# Shaping an antibody interface against leucine-rich repeat-containing protein 7

A phenylalanine on a strand is the landmark of this site on leucine-rich repeat-containing protein 7. Aliphatic residues lie to one side of it, arginines and aspartates to the other. The binder is an antibody Fv, numbered sequentially along each chain. All structures and outcomes here are computed predictions, untested by experiment.

Target: MSSKRSLLVRLVPCRCLRGEEETVTSLDYSHCSLEQVPKEIFSFEKTLEELYLDANQIEELPKQLFNCQLLHRLSLPDNDLSVLPPAIANLVNLRGFDVA

Starting design: VH: EVQLEESGPELVKPGASVKISCKASGYTFTGYLMNWLRQKPGQGLEWIGWVYGSFPIYNEKFKDKATLTADTSSSIVYMHLSSLTSDDNAVYFCTRGSSHKDGDYWGEGTLLTVSS VL: DILMTQTPLSLPVSLGDQASISCRSSQSLLTGSGYSDLEWYLQKPGQSPTLLIYKASNRLSGVPDRFSGSGSGTDFTLKISRVEAEDLGVYYCFQSYEFPYTFGAGTKLEVK

The two are predicted to dock like this:
Amino acid sequence: MSSKRSLLVRLVPCRCLRGEEETVTSLDYSHCSLEQVPKEIFSFEKTLEELYLDANQIEELPKQLFNCQLLHRLSLPDNDLSVLPPAIANLVNLRGFDVA
Amino acid sequence: EVQLEESGPELVKPGASVKISCKASGYTFTGYLMNWLRQKPGQGLEWIGWVYGSFPIYNEKFKDKATLTADTSSSIVYMHLSSLTSDDNAVYFCTRGSSHKDGDYWGEGTLLTVSS
Amino acid sequence: DILMTQTPLSLPVSLGDQASISCRSSQSLLTGSGYSDLEWYLQKPGQSPTLLIYKASNRLSGVPDRFSGSGSGTDFTLKISRVEAEDLGVYYCFQSYEFPYTFGAGTKLEVK
């Protein structure tokens, strides 16, 4: 709980901006003891270009991640992944991709 | 212990195709990238691509030359090279990508000789 | 493509000398997480390459502490404080920052 709350505050300011979304292009969730990709990243699917999830305990990637069509860097080393969903082919701009 | 066992040397004629294999043992195959590289005689290293499970990524330079596949049940990665010429003469390596906690592992290399 | 430029291409040394190898990338390798996607490999004659340094400065377990990597972004250095005979071979820098992954041309460390 506290580590996840600290990460959220560090990455996105807590404001009621539902209709006035800021442009977020890079998110860093590395070393946050995550078991799942945080759902709040999907609020940025139209603008997200870089996502760092290094050194967590993520076992699978949610289908919605692959709607982030501007994503060109996705970092997932030191997680518990074993398969990639076929939808990863939807990330047509991906130039940097690390998984372990 | 982790081992990567490549298929043996290949001597082929121009225009032929070849399929090189890399059998992995000692770890959970689907949890790691398998890279393919080549090294021409007396030259440096080139990255061809990788496969993760059954999903390949290619260096654009090699997309029409190489096809990477995997048999995940047998823990074998294959590289199919087509339309061979003497420009394809090289040693081809498979390597399990660097894991910061597990180290790197390399096959011993597969020598490909294309001669008329 | 990211060009990796190594200097020197040949580095003759006496055993016991310090050796220093430079690698420059045509683009920054610095990630949004603050590390650089730069690795150093050694290939001894007739052998497969082996990893020495990852993320520019982290020695792989089992690599002697006479090896050290430094640098960030575009300018990287590998140092060997006291060269031993087992250190001879060709050293490559490598970037895994973006596709296609690319190597430097190599630096041959050899006895004078």
């Amino acid at each position: 709980m506290s580590s996840k709350r600290s990460l959220l505050v560090r990455l996105v300011p807590c404001r009621c901006l539902r209709g006035e979304e800021e442009t977020v292009t890079s998110l860093d969730y590395s070393h946050c003891s995550l078991e799942q990709v945080p759902k709040e990243i999907f609020s940025f699917e139209k603008t997200l270009e870089e996502l760092y999830l290094d050194a967590n305990q993520i076992e699978e990637l949610p289908k919605q991640l692959f709607n982030c069509q501007l994503l060109h860097r996705l970092s997932l080393p030191d997680n518990d992944l074993s398969v990639l969903p076929p939808a990863i082919a939807n990330l047509v701009n991906l130039r940097g991709f690390d998984v372990a | 212990e982790v081992q990567l066992e490549e298929s043996g040397p290949e001597l082929v004629k121009p225009g032929a195709s070849v399929k090189i294999s890399c059998k992995a043992s000692g770890y959970t195959f689907t949890g790691y990238l398998m890279n393919w590289l080549r090294q021409k005689p007396g030259q440096g290293l080139e990255w061809i691509g990788w496969v993760y499970g059954s999903f390949p990524i290619y260096n654009e330079k090699f997309k029409d030359k190489a096809t990477l596949t995997a048999d995940t049940s047998s823990s074998i990665v294959y590289m199919h090279l087509s339309s061979l010429t003497s420009d394809d003469n090289a040693v081809y390596f498979c390597t399990r990508g660097s894991s910061h906690k597990d180290g790197d592992y390399w096959g011993e290399g597969t020598l490909l000789t294309v001669s008329s | 493509d990211i060009l990796m430029t190594q200097t020197p291409l040949s580095l003759p040394v006496s055993l016991g000398d310090q050796a220093s190898i430079s690698c420059r990338s045509s683009q920054s390798l610095l990630t949004g997480s603050g590390y650089s996607d730069l690795e150093w490999y050694l290939q001894k004659p007739g052998q497969s390459p082996t990893l020495l340094i990852y993320k520019a400065s982290n020695r792989l377990s089992g690599v002697p502490d006479r090896f050290s990597g430094s640098g960030s972004g575009t300018d990287f250095t590998l140092k060997i404080s006291r060269v031993e005979a087992e250190d001879l071979g060709v050293y490559y820098c490598f970037q895994s920052y973006e596709f296609p992954y690319t190597f430097g041309a190599g630096t041959k460390l050899e006895v004078k």

At the start, heavy-chain L33, W50, Y52 and F55 cover the target's L84, I88, F97 and V99. Light-chain CDR-L1 meets target D28, Y52, D54 and S75, while CDR-L3 meets R73, R95 and F97. Each trial makes several swaps in the current lead, initially this design.

## Trial 1

Light-chain G32S with Y97K is far inferior by the score. In the lead, the backbones of these residues hydrogen-bond to target Y52 and R73, respectively. The variant has no reliable pose. Lysine beside R73 may be repelled, but the two effects cannot be separated.

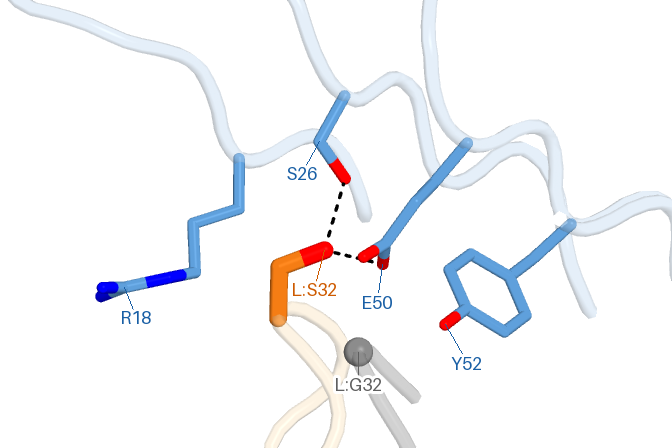
Light-chain G32S near target E50 and Y52, with the old side chain gray, the new one orange and target residues blue. These views use one predicted model apiece and draw its polar contacts as dashes; only those that persist from model to model count as bonds in the text.

## Trial 2

Light-chain G32L and F99L give a far inferior design. F99 lies against target R95 and F97 and pairs its backbone with that of R95. Leucine keeps the hydrophobicity but lacks the flat ring, which may be one reason the model cannot place this variant confidently.

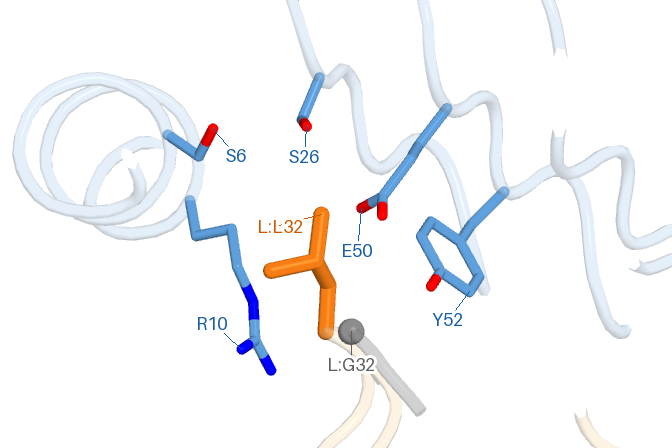
Light-chain G32L near target S26, E50 and Y52.

## Trial 3

With light-chain S33M, E98V, F99I and Y101H, the score falls far below the lead's. The original residues supply a hydrogen bond to target D28, a salt bridge to R95, and bonds to the backbone of R95 and F97. Disturbing so many anchors together plausibly explains why no clear pose emerges.

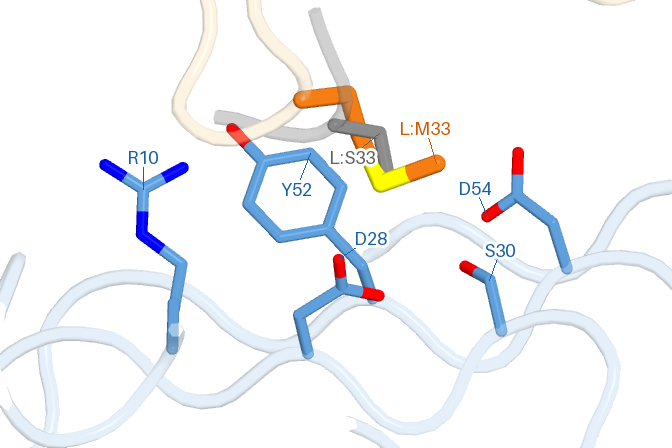
Light-chain S33M near target D28, Y52 and D54.

## Trial 4

Heavy-chain L33I and Y52S with light-chain G32K and D37G score about level with the lead, which stays. Heavy-chain S52 retains only target L84 of the tyrosine's contacts, while I33 adds F97. The light chain loses the D37 salt bridge to target R73, but K32 forms one with E50. The pose shifts, and gains appear to offset losses.

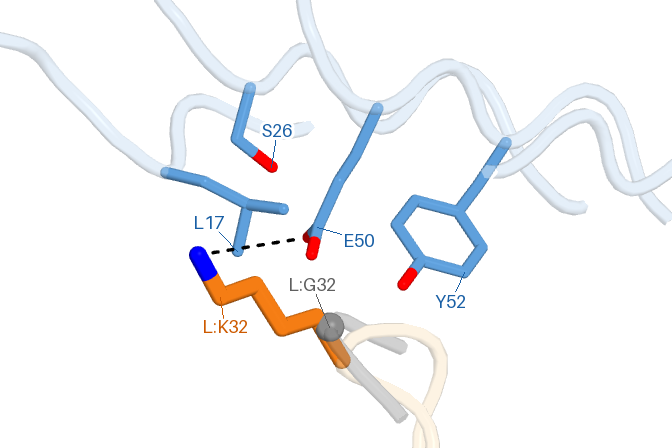
Light-chain G32K near target E50 and Y52.

## Trial 5

Heavy-chain S99T with light-chain S36N and D37K is superior by the score and becomes the current lead. Light-chain D37 paired with target R73; the lysine pairs with target D98 instead. With both charges within reach, reversing the binder's charge changes its partner. This seems the likeliest source of the gain, since heavy-chain T99 only grazes target A100 and light-chain N36 makes no lasting contact.

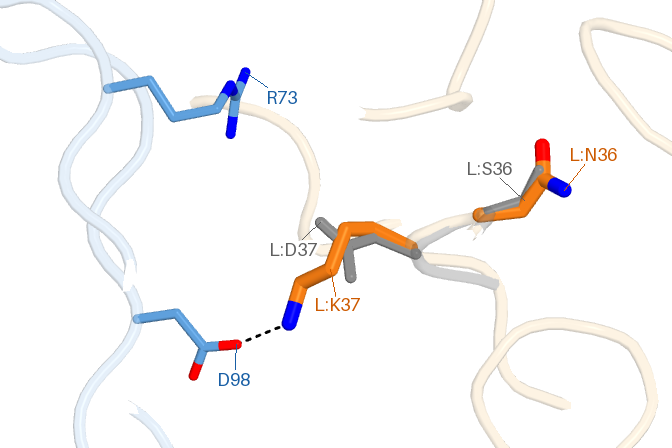
Light-chain D37K and S36N with target R73 and D98.

## Trial 6

Heavy-chain Y32R with light-chain G34N, E98R and F99L proves far inferior. The pose becomes uncertain. Light-chain E98R puts a positive charge where glutamate paired with target R95, and F99L removes the neighboring ring. Heavy-chain Y32 and light-chain G34 had little or no contact to lose.

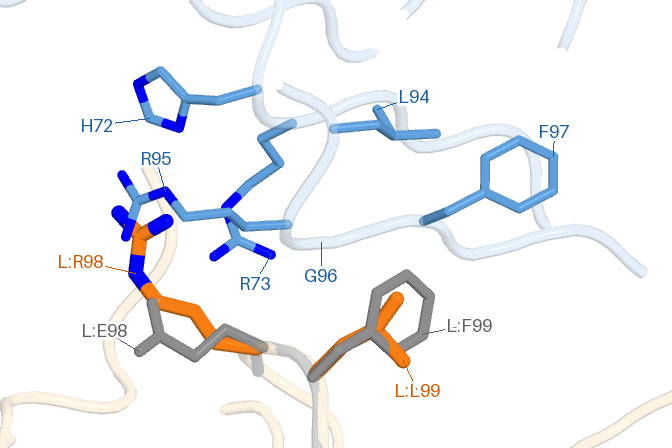
Light-chain F99L and E98R near target R95 and F97, with the variant overlaid on the earlier design's pose.

## Trial 7

The score rates heavy-chain T30H and G31Y with light-chain G32R and Y101F as far inferior. Heavy-chain H30 loses the threonine's hydrogen bond to the target S82 backbone, although Y31 rests against L81 and S82. Light-chain F101, lacking a hydroxyl, loses the bond to the target F97 backbone. Light-chain R32 bonds to target S26, but its neighbors T31 and S33 leave target Y52. The new contacts apparently cannot repay these losses.

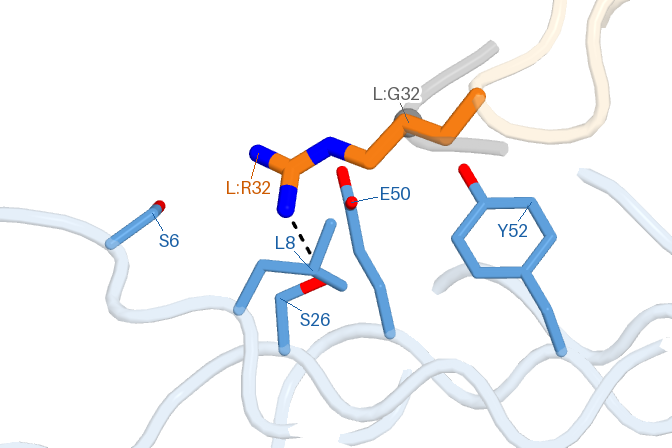
Light-chain G32R near target S26, E50 and Y52.

## Trial 8

Heavy-chain Y52L plus light-chain Y97Q is far inferior, and no dependable pose is found. The heavy-chain tyrosine bonded to the target L81 backbone and covered L84 and V99, while the light-chain tyrosine lay against R73. Both replacements give up a broad aromatic surface, and either could be responsible.

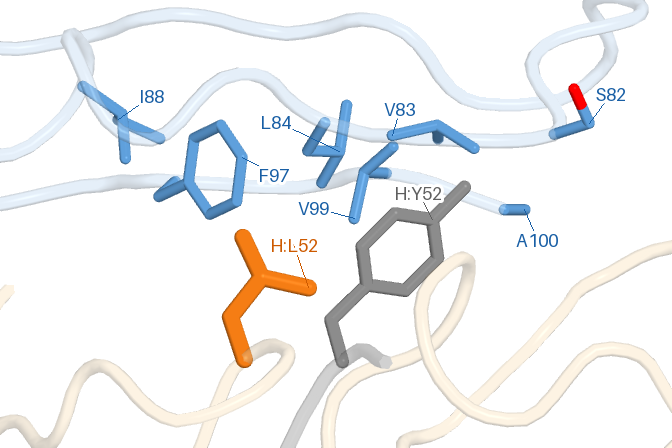
Heavy-chain Y52L near target L84, F97 and V99.

## Trial 9

A far inferior score follows heavy-chain L33F, F55N and K101R with light-chain F99D. The model settles on no pose. Heavy-chain F55 covered target L84 and I88, and light-chain F99 covered R95 and F97, so polar replacements probably leave hydrophobic surface poorly matched. Heavy-chain L33 and K101 had touched target V99 and D78, respectively.

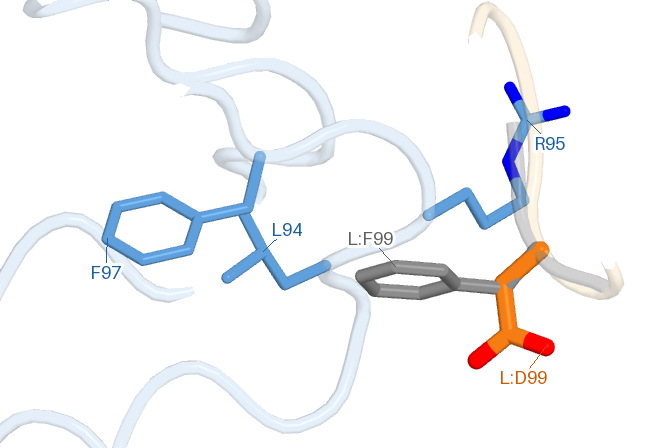
Light-chain F99D near target L94, R95 and F97, with the variant superimposed on the earlier design's pose.

## Trial 10

Heavy-chain D104S and light-chain T31I yield a superior design, the new current lead. Isoleucine keeps the threonine's contact with target Y52 and adds R73, whose long aliphatic stem suits a nonpolar neighbor. Heavy-chain L33 and Y52 now reach target F97, and F55 reaches A89, although light-chain hydrogen bonds to D28 and S75 disappear. Heavy-chain position 104 has no stable contact either way, so any contribution from it is presumably indirect.

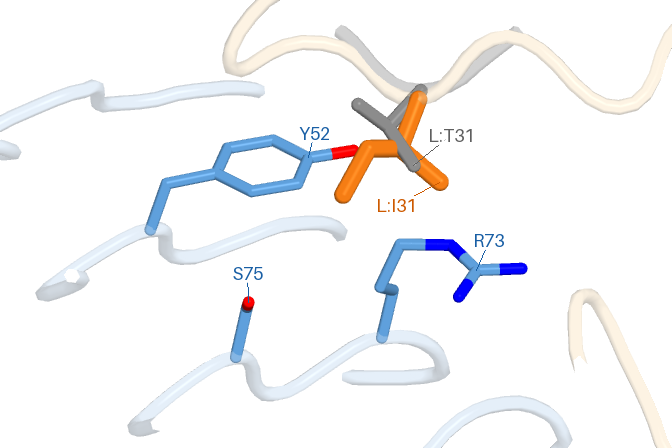
Light-chain T31I with target Y52, R73 and S75.

## Trial 11

Heavy-chain Y32I and Y52P with light-chain Y35R come out far inferior. The three tyrosines had, respectively, touched target A100, covered L84, F97 and V99, and hydrogen-bonded to D54. Proline may also distort CDR-H2. Arginine could in principle pair with D54, but without a trustworthy pose there is no evidence that it does.

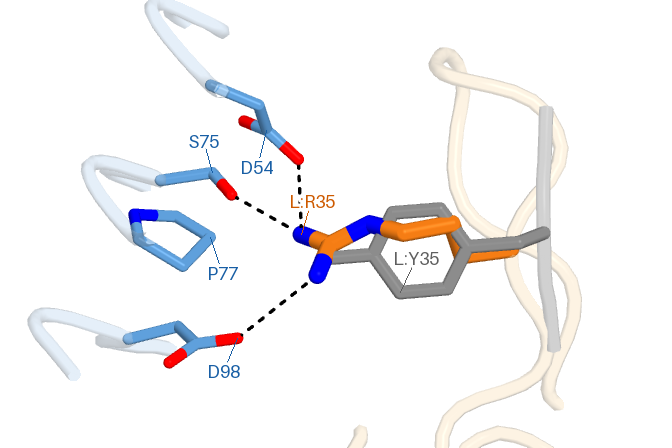
Light-chain Y35R near target D54, S75 and D98.

## Trial 12

Heavy-chain Y32V with light-chain E98D is roughly equal by the score, and the lead is unchanged. Aspartate keeps the salt bridge to target R95 and adds one to R73. Against that, valine loses target A100, heavy-chain L33 and Y52 leave F97, and light-chain I31 leaves R73. Better charge pairing seems to be canceled by poorer packing.

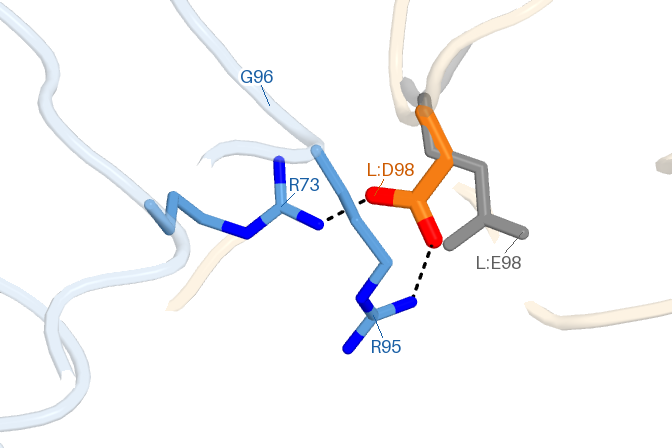
Light-chain E98D with target R73 and R95.

## Trial 13

Heavy-chain T30N, W50M, T99S and K101R together are superior by the score and are carried forward. Where lysine only brushed target D78, arginine lies against it and forms a salt bridge, helped perhaps by its broad guanidinium group. N30 keeps the bond to the target S82 backbone and adds packing against S82 and L84. S99 restores the starting residue and has no persistent contact.

The gain comes even though M50 scarcely reaches target F97, which the tryptophan covered, and light-chain E98 loses its salt bridge to R95. Neither contact appears essential here.

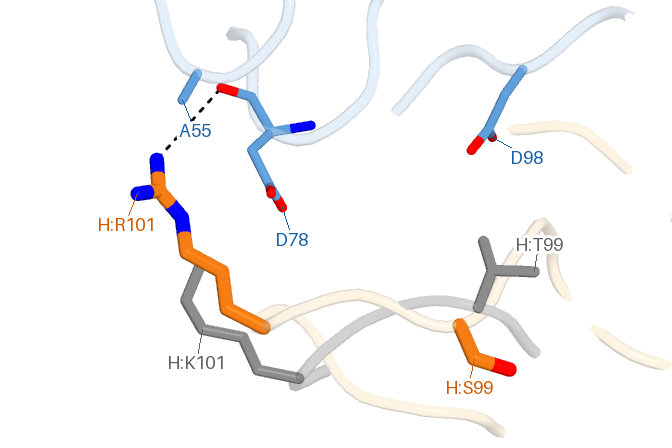
Heavy-chain K101R and T99S with target D78 and D98.

## Trial 14

Heavy-chain N30Q with Y52V is far inferior to the new lead. Glutamine, one methylene longer, loses the bond to the target S82 backbone. Valine touches target I88 and F97 but gives up L84, P85 and V99, and heavy-chain F55 slips off I88. The lost coverage probably matters, though serine at position 52 was tolerated in the shifted pose of trial 4.

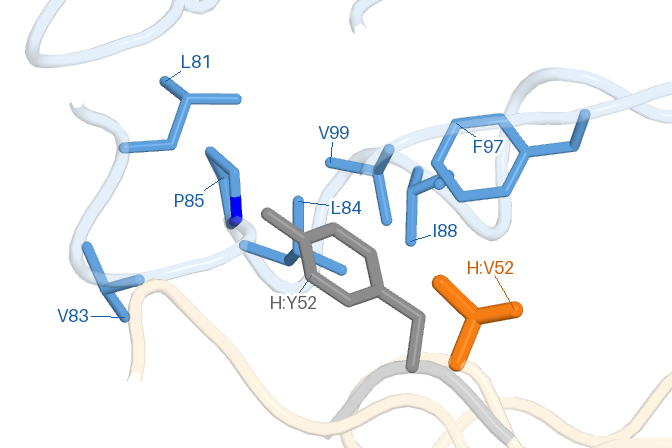
Heavy-chain Y52V near target L84, P85, I88, F97 and V99.

## Trial 15

Combining heavy-chain Y52L and H100S with light-chain G32Q leaves the design far inferior, with no credible pose. Besides the tyrosine's wide hydrophobic footprint, this removes a histidine that lay against target P77 and D78 and hydrogen-bonded to D98. Serine is probably too short to do both. Light-chain G32's backbone bond to target Y52 may also be disturbed.

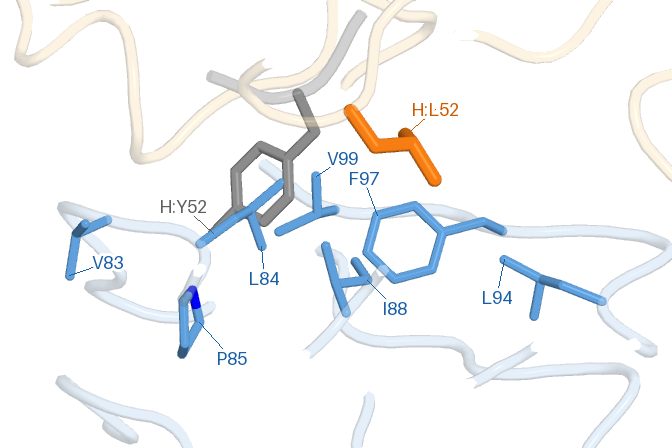
Heavy-chain Y52L near target L84, P85, F97 and V99.

## Trial 16

By the score, heavy-chain L33F and F55Y with light-chain G32L and S33G are far inferior. Heavy-chain F33 keeps target F97 and V99 but loses D98, Y55 exchanges A89 for F97, and N30 loses its bond to S82. Light-chain L32 touches target L8 and Y52 without the glycine's backbone bond, and G33 leaves Y52. The bulkier residues may displace the loops from their hydrogen-bonding positions.

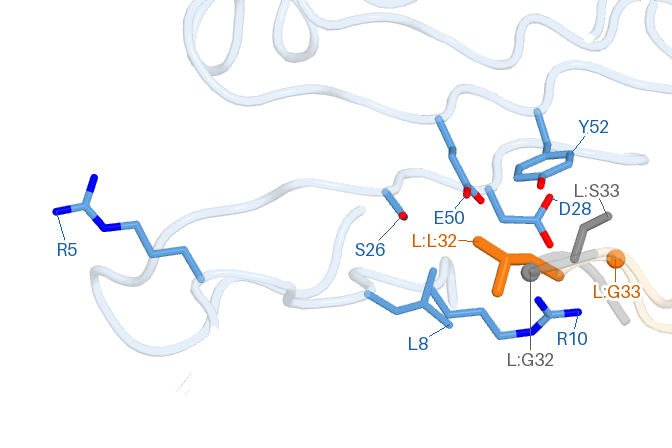
Light-chain G32L and S33G near target L8, D28 and Y52.

## Trial 17

Heavy-chain G31L and light-chain E98K make a far inferior pair that the model cannot dock with confidence. Both original residues touch the target only lightly, so lost contacts explain little. Leucine may crowd target L81 and A100, or lysine may be repelled by R95.

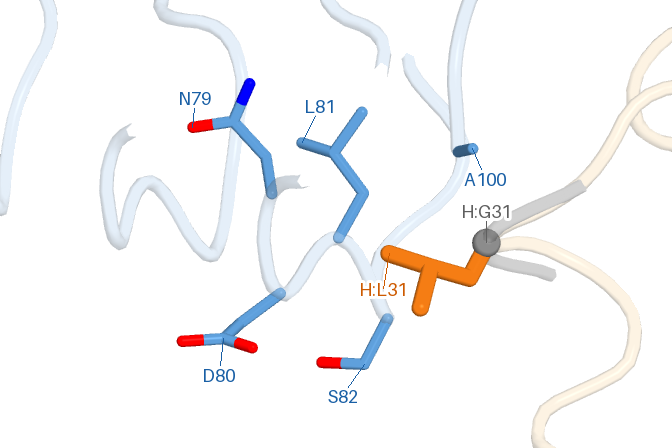
Heavy-chain G31L near target L81, S82 and A100, with the variant placed on the earlier design's pose.

## Trial 18

Heavy-chain L33N and R101F with light-chain Y97F and F99L also score as far inferior, leaving the pose unresolved. The swaps remove the salt bridge to target D78, put a polar group against F97 and V99, and take away the ring lying along L94, R95 and G96. Light-chain Y97F keeps the ring that met target R73, but its own effect is unknown.

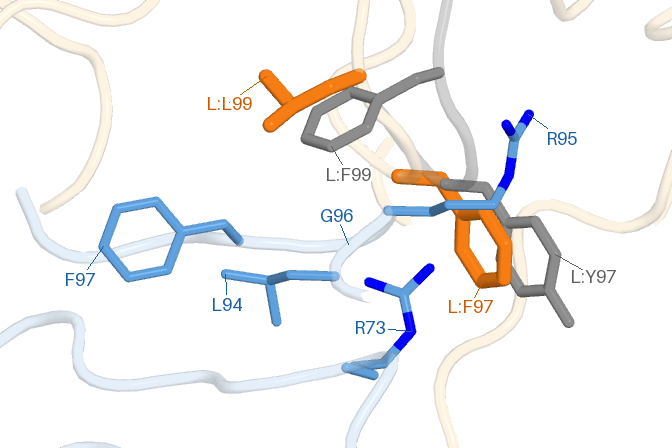
Light-chain F99L and Y97F near target R73, R95 and F97.

## The resulting design

The best design comes from trial 13. It is far superior to the start by the score, and its interface is predicted with confidence. It carries heavy-chain T30N, W50M, K101R and D104S and light-chain T31I, S36N and D37K.

Final design: VH: EVQLEESGPELVKPGASVKISCKASGYTFNGYLMNWLRQKPGQGLEWIGMVYGSFPIYNEKFKDKATLTADTSSSIVYMHLSSLTSDDNAVYFCTRGSSHRDGSYWGEGTLLTVSS VL: DILMTQTPLSLPVSLGDQASISCRSSQSLLIGSGYNKLEWYLQKPGQSPTLLIYKASNRLSGVPDRFSGSGSGTDFTLKISRVEAEDLGVYYCFQSYEFPYTFGAGTKLEVK

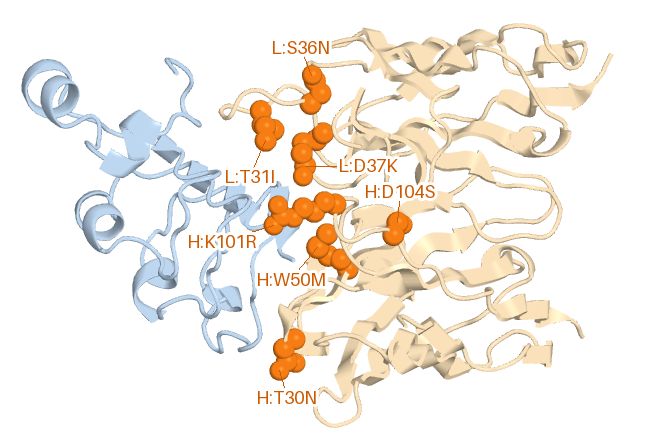
The whole final complex, with the target pale blue, the binder pale orange and side chains that differ from the start as orange spheres.

## What this target wants

Because no swap was tested alone, these preferences are inferences. The predictions favor hydrophobic cover over target L84, I88, F97 and V99, supplied by an aliphatic residue at heavy-chain 33 and aromatic rings at 52 and 55. They favor positive partners for target D78 and D98, namely heavy-chain R101 and light-chain K37, with heavy-chain H100 also bonding to D98. Light-chain I31 and Y97 give target R73 nonpolar and aromatic neighbors.

Hydrogen bonds appear to hold these patches in register: heavy-chain N30 to the target S82 backbone, light-chain F99 and Y101 to the backbone of R95 and F97, and light-chain G32 and Y35 to target Y52 and D54.

The predictions disfavor replacing light-chain F99, since every variant that did so lost its pose. They also argue against a positive charge at light-chain 98, beside target R95, and against bulk at heavy-chain 31. Changing heavy-chain Y52 or light-chain G32 never accompanied a gain, and broke even only once, in a shifted pose.